Mutating an antibody Fv against a bacterial rhodanese domain-containing protein

The starting design is an antibody Fv whose heavy and light chains sit across a loop, its flanking strands and a helix of the target, a bacterial rhodanese domain-containing protein. All structures and binding outcomes here are computed, not measured in a laboratory.

Target sequence: MQIKQITPPEAKAALDADPSAVYLDVRTEMEFAMGHPTGAINVPIASPDSATGGMRLNPDFLAVAQKVLPKDRPIFCGCQVGQRSQMAAQVLVQAGYTNVANVQGGFGGARDTTGWKAAGLPVSSEAGDDVSYAGLRKKAGL

Starting design: VH: DVQLKQSGPGLVQPSQSLSITCTVSGFSLTNYAIHWVRQSPGKGLEWLGVISKEGEAKYNAAFISRLTISKDNSKSQVFFKMNSLQANDTGIYYCGRFDERNAYDYWGQGTSVTVSS VL: DIQMTQTTSSLSASLGDRVTISCRASQDIYSLLNWYQQKPDGTVKLLIYYANKLESGVPSRFSGSGSGTDYSLTISNLEQEDIATYFCQQGYSEYGTFGGGTKLEIK

Backbone model:
Amino acid sequence: MQIKQITPPEAKAALDADPSAVYLDVRTEMEFAMGHPTGAINVPIASPDSATGGMRLNPDFLAVAQKVLPKDRPIFCGCQVGQRSQMAAQVLVQAGYTNVANVQGGFGGARDTTGWKAAGLPVSSEAGDDVSYAGLRKKAGL
Amino acid sequence: DVQLKQSGPGLVQPSQSLSITCTVSGFSLTNYAIHWVRQSPGKGLEWLGVISKEGEAKYNAAFISRLTISKDNSKSQVFFKMNSLQANDTGIYYCGRFDERNAYDYWGQGTSVTVSS
Amino acid sequence: DIQMTQTTSSLSASLGDRVTISCRASQDIYSLLNWYQQKPDGTVKLLIYYANKLESGVPSRFSGSGSGTDYSLTISNLEQEDIATYFCQQGYSEYGTFGGGTKLEIK
């Protein structure tokens, strides 16, 4: 199964062209609150695991995503550099999502890929109930 | 350039201790946890334990009574000590760096350990 | 406890061949699967993460595929330096677990 890869400018253009499309920010709540693509919603795929030095997967990721995201909408998964969002995109496709892409370089950028912020694309720090994980979890009945 | 270098190979008598030093370069032990894994003929690759970037160790329950992992951040060294070795502890012992992908992105060269009777 | 199974413990192939190595998980691991190469001298490096993403510096003749419980590593145009044992490892749970390995030899 191959996950479609797009750049931040391509994702922005696609989001502008289709009001049903969603930027899904899969970073931590703290990262999201510090700044995210304008209009993004936050459902974290994982959180840091201090014991292992890796990531502990969010057991509620699919449950929340499935309640707030219809399976046929264009979804652009983004994280800080593009790695966590690749994981999230694979989880979504395996759960029956049909129109999912990974945003290469994510919000912050990678060595070889310009991120959303450095590309000069719109950034927000709004974390109201319609976009924050806490709000979306509540909407999902969790 | 990221590198993990382990102390050399060991021949160990039954009931003796194994000590391995993993010296890291190209990154700080305050930013990454270091895991220990061994390869044995009977069990393949087996996780032994970890030392976190904060210096807290966790162990596989099967080894907790005889394994100690510690580190010295200023020397960029992680220390592995296992007591009371037996024949089934024969194998190759690795230190490895673990990252946010839950993958071992860099490995030590391995320490071959033989426990003979 | 997630068991990772590589049913083929060894295989032989000719230079230039395409080789596929299989790995099965005891449960869905959501494509959180990593592949490692262990050379004959014991050195180990990461090849593939997230089932199909190539680690930096790994030759493009290596590729990964699969989802759910079934995964594979493919080596196209086999080269002498590809003599190694290949391990899968799940990245879904805490410390991960490894497959038993598949030893690849050039005949």
């Amino acid at each position: 199964m191959q996950i479609k890869q797009i750049t931040p400018p391509e994702a922005k253009a696609a989001l502008d062209a289709d009001p049903s499309a969603v930027y899904l920010d899969v970073r931590t709540e703290m990262e999201f609150a510090m700044g995210h693509p304008t209009g993004a919603i936050n459902v974290p795929i994982a959180s840091p695991d201090s014991a292992t030095g890796g990531m502990r997967l969010n057991p509620d990721f699919l449950a929340v995503a499935q309640k707030v995201l219809p399976k046929d909408r264009p979804i652009f998964c983004g994280c800080q550099v593009g790695q966590r969002s690749q994981m999230a995109a694979q989880v979504l496709v395996q759960a029956g999502y049909t129109n999912v892409a990974n945003v290469q370089g994510g919000f912050g950028g990678a060595r070889d890929t310009t991120g959303w912020k450095a590309a000069g694309l719109p950034v927000s720090s709004e974390a109201g109930d319609d976009v924050s994980y806490a709000g979306l979890r509540k909407k999902a009945g969790l | 350039d990221v590198q993990l270098k382990q102390s050399g190979p060991g021949l160990v008598q039954p009931s003796q201790s194994l000590s391995i030093t993993c010296t890291v370069s190209g990154f700080s032990l305050t930013n990454y946890a270091i895991h220990w894994v061994r390869q044995s003929p009977g069990k393949g690759l087996e996780w032994l334990g970890v030392i976190s970037k904060e210096g807290e160790a966790k162990y596989n329950a099967a080894f907790i009574s005889r394994l100690t992992i510690s580190k010295d951040n200023s020397k960029s060294q992680v220390f592995f000590k296992m007591n009371s070795l037996q024949a089934n502890d024969t194998g190759i012992y690795y230190c490895g760096r673990f990252d946010e992908r839950n993958a071992y992105d860099y490995w030590g060269q391995g320490t071959s350990v033989t426990v003979s009777s | 406890d997630i068991q990772m199974t590589q049913t083929t413990s060894s295989l032989s192939a000719s230079l230039g061949d395409r080789v596929t190595i299989s790995c099965r998980a005891s449960q869905d691991i959501y494509s959180l699967l990593n592949w490692y190469q262990q050379k004959p001298d014991g050195t180990v490096k990461l090849l593939i993460y997230y089932a199909n993403k190539l680690e930096s510096g790994v030759p493009s003749r290596f590729s990964g595929s699969g989802s759910g419980t079934d995964y594979s590593l493919t080596i196209s145009n086999l080269e002498q330096e590809d003599i190694a044992t290949y391990f899968c490892q799940q990245g879904y749970s805490e410390y991960g677990t490894f497959g038993g390995g598949t030893k690849l030899e050039i005949k």

Numbering runs sequentially along each chain, following no antibody scheme. Heavy His35 and Asn102 hydrogen-bond to the backbone of target Thr52 and Met55, respectively. Along the helix, light Tyr50 lies against target Gln86, Met87 and Gln90. Each step mutates the parent, meaning the best design so far.

1. Would heavy Ala57→Thr + light Tyr30→Ile + light Ser31→Asn + light Tyr92→Phe beat the parent at binding? Probably not; it is predicted to fall short. Light Tyr30 rests on target Val91, which the smaller Ile only grazes, and light Tyr50 loses contacts with the helix. Light Asn31 and Phe92 keep their predecessors' contacts, while heavy position 57 stays unengaged. A looser fit on the helix may be responsible, but no mutation is isolated.

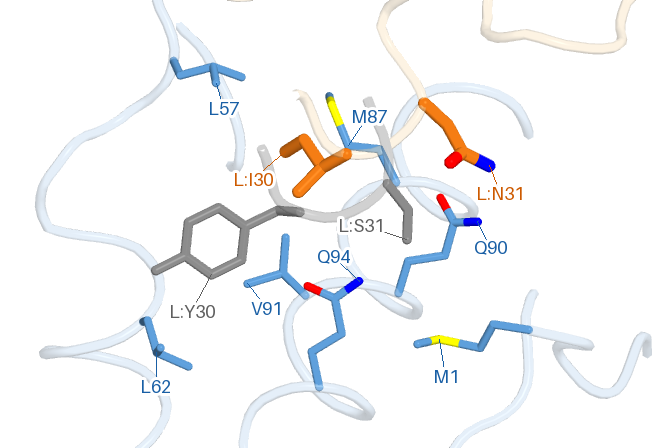
Light Tyr30→Ile + Ser31→Asn near target Gln90, Val91 and Gln94, with old side chains gray, new ones orange and target residues blue. The close-ups each come from a single predicted structure, whose polar contacts are dashed; the description keeps to bonds found in a majority of the models.

2. What is the verdict on light Tyr92→Arg? Indifferent: no real change in predicted binding. Arg only brushes target Leu57, where the ring packed, and heavy Arg101 and light Tyr50 also lose packing. New hydrogen bonds, from light Ser31 to target Gln90 and light Tyr49 to target Gln83, may compensate. The parent stays.

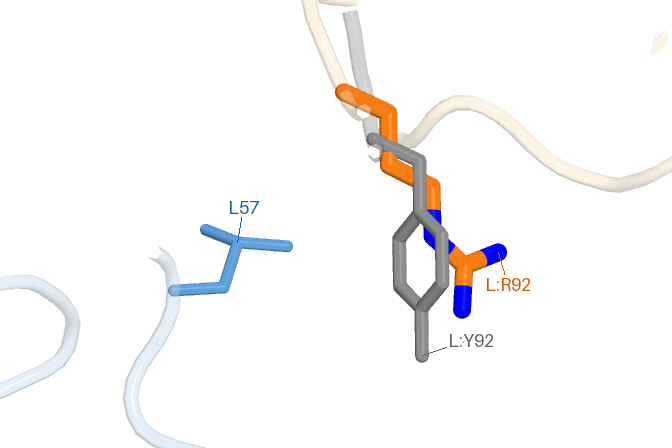
Light Tyr92→Arg beside target Leu57.

3. Before heavy Asn31→Leu + heavy Glu100→Tyr + light Glu55→Gln + light Glu94→Arg goes on an order sheet, does it hurt binding? No, it is predicted to be essentially neutral. Light Arg94 reaches further than Glu and forms a salt bridge with target Asp49, but repulsion from nearby target Arg56 may cancel the benefit. Heavy Tyr100 keeps target Met55 and picks up target Gln83 as heavy Arg101 releases it. The other two positions make no lasting contact, and nothing is kept.

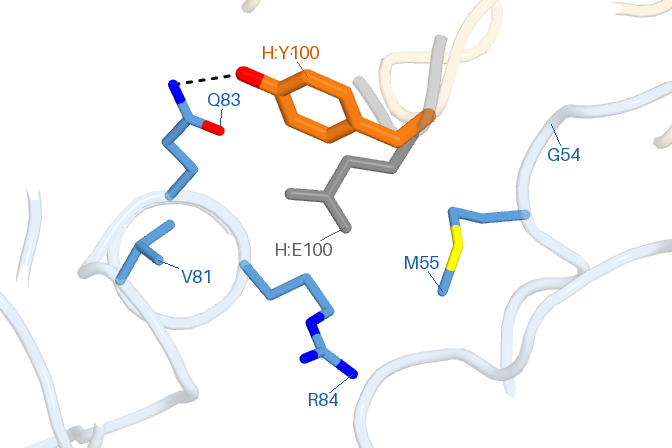
Heavy Glu100→Tyr near target Met55, Gln83 and Arg84.

4. Does heavy Asp99→Thr + heavy Arg101→His + light Asn52→Met + light Lys53→Gln help or hurt? Neither, by prediction. Heavy His101 adds a hydrogen bond to the backbone of target Gln83, and light Gln53 adds bonds to target Gln86 and Gln90. Light Met52 trades a hydrogen bond for packing, while heavy position 99 stays marginal. Light Tyr30, Leu32 and Tyr50 each lose some packing, perhaps offsetting the gains, and the parent stands.

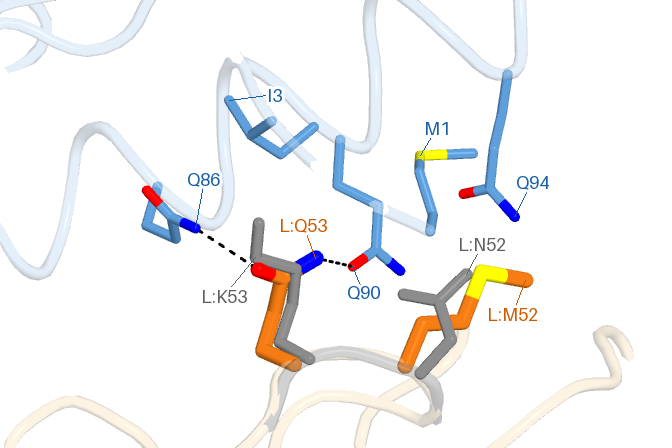
Light Lys53→Gln + Asn52→Met near target Met1, Gln86 and Gln90, with the parent overlaid on the new pose.

5. Is heavy Ser52→Arg + heavy Asp99→Tyr + light Glu94→Tyr + light Tyr95→Ile expected to bind worse? Yes, far worse. Light Ile95 scarcely reaches target Thr52, which Tyr lay against. Heavy Arg52 gains packing on target Ser50 and Ala51, and light Tyr94 on target Asp49 and Thr52, while heavy position 99 remains peripheral. Losing the light Tyr95 ring may matter, but the contacts do not explain so large a drop.

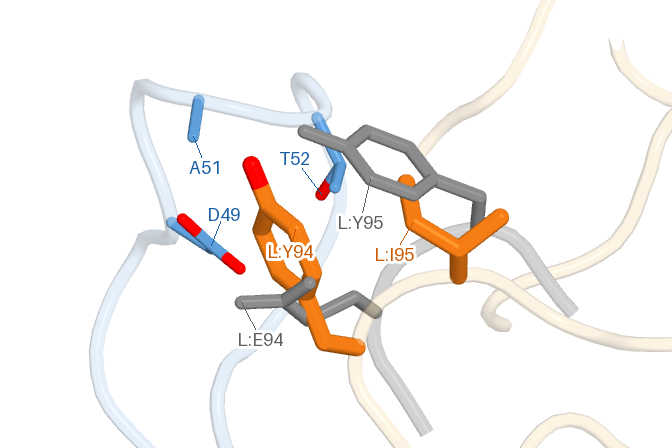
Light Glu94→Tyr + Tyr95→Ile around target Asp49, Ala51 and Thr52.

6. If heavy Asn102→Gly were made, would binding suffer? Yes, predicted binding suffers badly. Gly has no side chain to replace Asn's hydrogen bond to the backbone of target Met55, and it may also loosen the binder's loop. The variant cannot be placed reliably on the target, so both reasons are inferences.

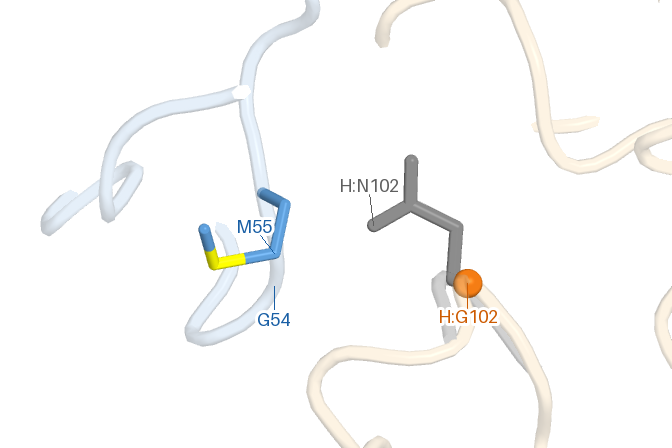
Heavy Asn102→Gly near target Gly54 and Met55, with the variant overlaid on the parent's pose.

7. Assuming heavy His35→Asn + light Tyr30→Gln + light Tyr50→Thr + light Asn52→Asp were built, would it beat the parent? Probably not; its predicted binding falls far short. In the parent, heavy His35 holds target Thr52, both tyrosines lean on the helix, and light Asn52 bonds to the backbone of target Met1. No trustworthy pose emerges, plausibly because loop and helix contacts are disturbed together.

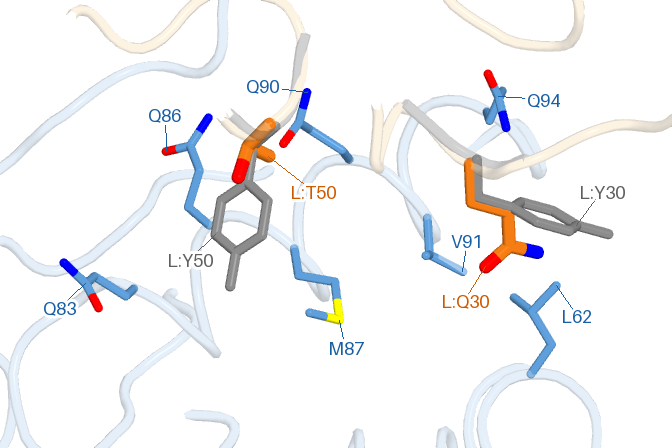
Light Tyr50→Thr + Tyr30→Gln near target Met87, Gln90 and Val91, with the variant overlaid on the parent's pose.

8. What is the verdict on light Asn52→Leu? Favorable: stronger predicted binding. The hydrogen bond to target Met1 gives way to packing against target Gln90. An exposed hydrogen bond competes with water, so covering surface with Leu may be worth more. Although light Tyr30 leaves target Val91 and light Gly68 loses its backbone bond to target Gln94, this variant becomes the parent.

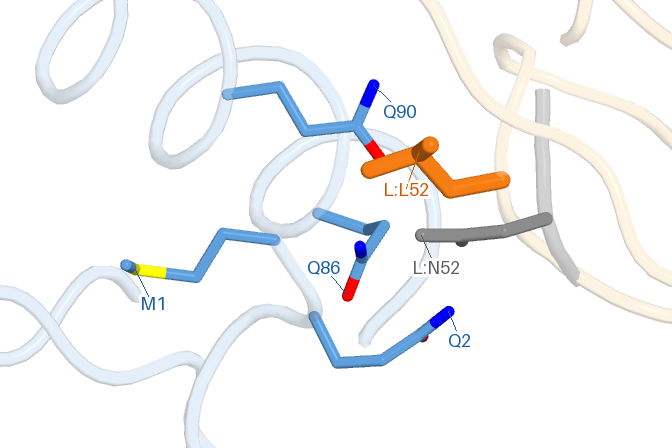
Light Asn52→Leu near target Met1 and Gln90.

9. Before heavy Arg101→Ser + light Tyr50→Gln + light Leu52→Trp + light Glu94→Tyr is ordered, does it hurt binding? Yes, modelled binding suffers greatly. The first three positions all lose their hold on the helix. Light Glu94, which in this parent forms a salt bridge with target Arg56, becomes a Tyr that merely skims target Thr52, and light Tyr95 loses its packing there. The lost helix contacts are a likely cause, though blame cannot be apportioned.

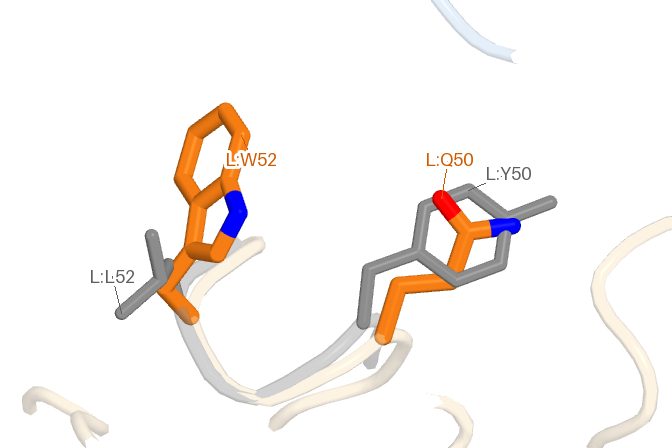
Light Tyr50→Gln + Leu52→Trp, with the parent overlaid on the new pose and no target residue near enough to draw.

10. Does heavy Val50→Ile + heavy Asn102→Tyr help or hurt? It hurts predicted binding severely. In the parent, heavy Val50 hardly meets the target, whereas heavy Asn102 bonds to its backbone. The variant has no dependable pose. Alongside step 6, this suggests that neither Gly nor a bulky ring can replace the small amide, although Ile may share the blame.

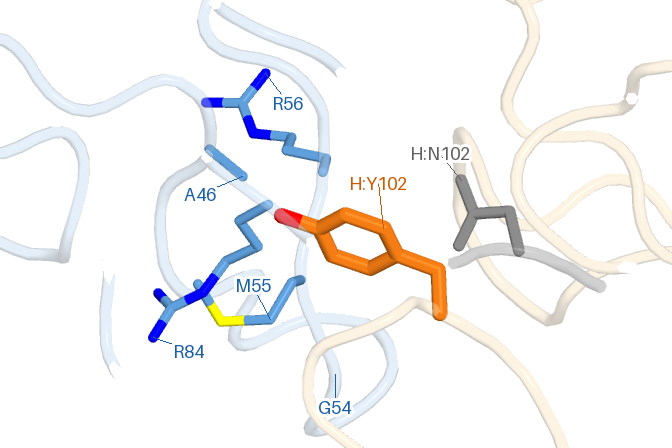
Heavy Asn102→Tyr near target Gly54, Met55 and Arg56.

11. Is heavy Lys53→Tyr + light Ser31→Thr going to bind worse? No, better, according to the prediction. Heavy Tyr53 settles against target Ser50, where Lys had no stable contact. Light Thr31 turns a glancing touch into a hydrogen bond with target Gln90, perhaps because branching steadies its hydroxyl. Either could supply the gain, and both carry forward, despite a lost salt bridge between heavy Glu100 and target Arg84.

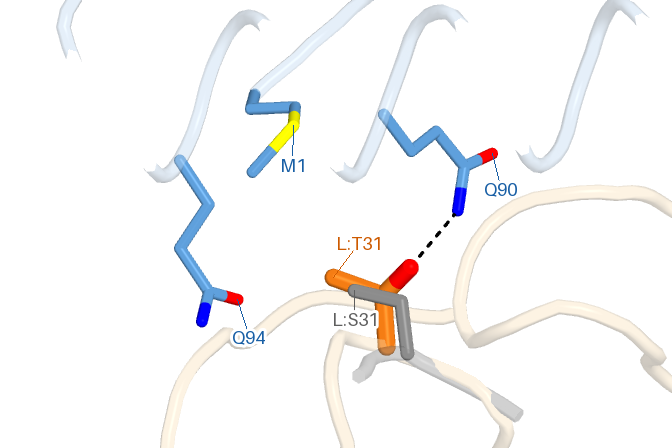
Light Ser31→Thr near target Gln90 and Gln94.

12. If light Asp28→Lys + light Tyr49→Glu were made, would binding suffer? Yes, it is expected to. Light Asp28 hydrogen-bonds to target Gln94 and light Tyr49 grazes target Gln83, but neither replacement keeps a contact. Lys cannot accept a hydrogen bond as the carboxylate does, which may explain the loss.

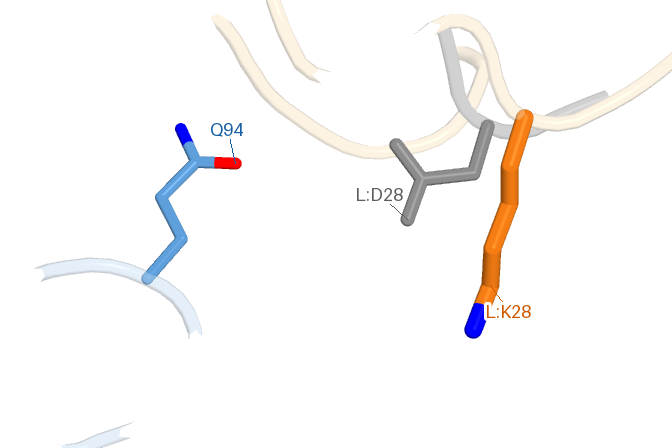
Light Asp28→Lys with target Gln94.

13. Would light Leu32→Val beat the parent? Probably not; they are predicted to be even. The shorter Val keeps target Met87 but gives up target Leu57, suggesting that this second contact is dispensable. The parent is unchanged.

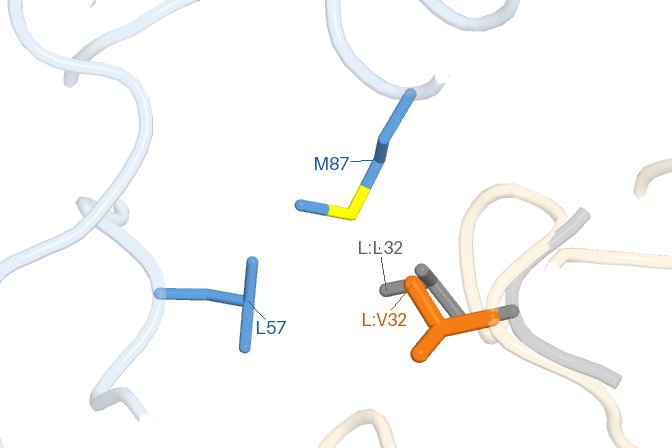
Light Leu32→Val beside target Leu57 and Met87.

14. What is the verdict on light Leu32→Val + light Lys53→Ser + light Tyr92→Arg + light Glu94→Val? Favorable: stronger computed binding, so all four are kept. Where Glu only brushed target Thr52, light Val94 nestles against target Asp49, Thr52 and Arg56, perhaps because a compact neutral group repels neither charge. Light Arg92 retains target Leu57, light Val32 again keeps only target Met87, and light Ser53 nearly leaves target Gln86. Heavy Glu100 regains its salt bridge. Light Val32 and Arg92 were each neutral alone, which points to the other mutations or to the combination.

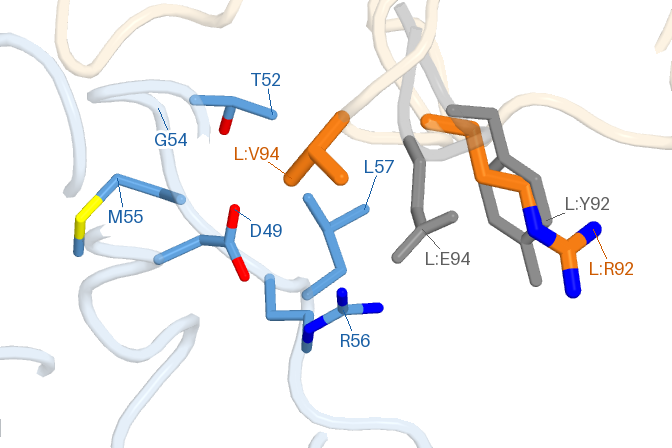
Light Glu94→Val + Tyr92→Arg near target Asp49, Thr52, Arg56 and Leu57.

The best design combines steps 8, 11 and 14. Its interface is modelled confidently, and it is predicted to bind far better than the start.

Final design: VH: DVQLKQSGPGLVQPSQSLSITCTVSGFSLTNYAIHWVRQSPGKGLEWLGVISYEGEAKYNAAFISRLTISKDNSKSQVFFKMNSLQANDTGIYYCGRFDERNAYDYWGQGTSVTVSS VL: DIQMTQTTSSLSASLGDRVTISCRASQDIYTVLNWYQQKPDGTVKLLIYYALSLESGVPSRFSGSGSGTDYSLTISNLEQEDIATYFCQQGRSVYGTFGGGTKLEIK

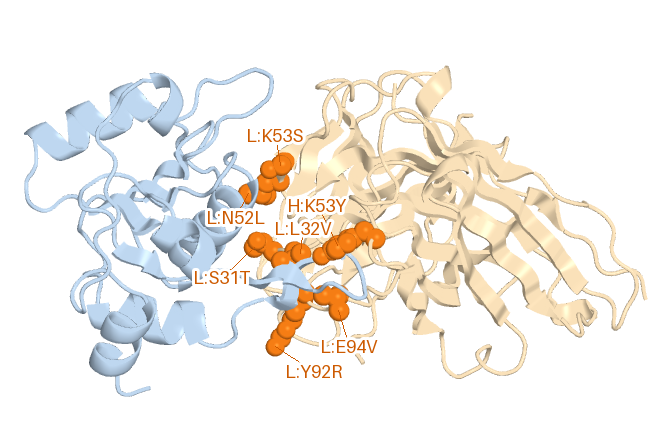
The whole final complex, with the target pale blue, the binder pale orange and side chains that differ from the start as orange spheres.

The predictions favor a binder that holds both the target's Thr52 loop and its helix. The clearest requirement is heavy Asn102, a small amide bonding to the backbone of target Met55. Grouped mutations also suggest keeping the rings of heavy His35 and light Tyr95 on the loop, and aromatic light Tyr50 and the acceptor light Asp28 on the helix. Target Gln90 favors aliphatic Leu at light 52. With less certain individual credit, Thr suits light 31, Tyr heavy 53, and small, neutral Val light 94. The predictions discourage Gly or bulk at heavy 102, stripping away the central rings, and assuming that extra contacts alone mean stronger binding.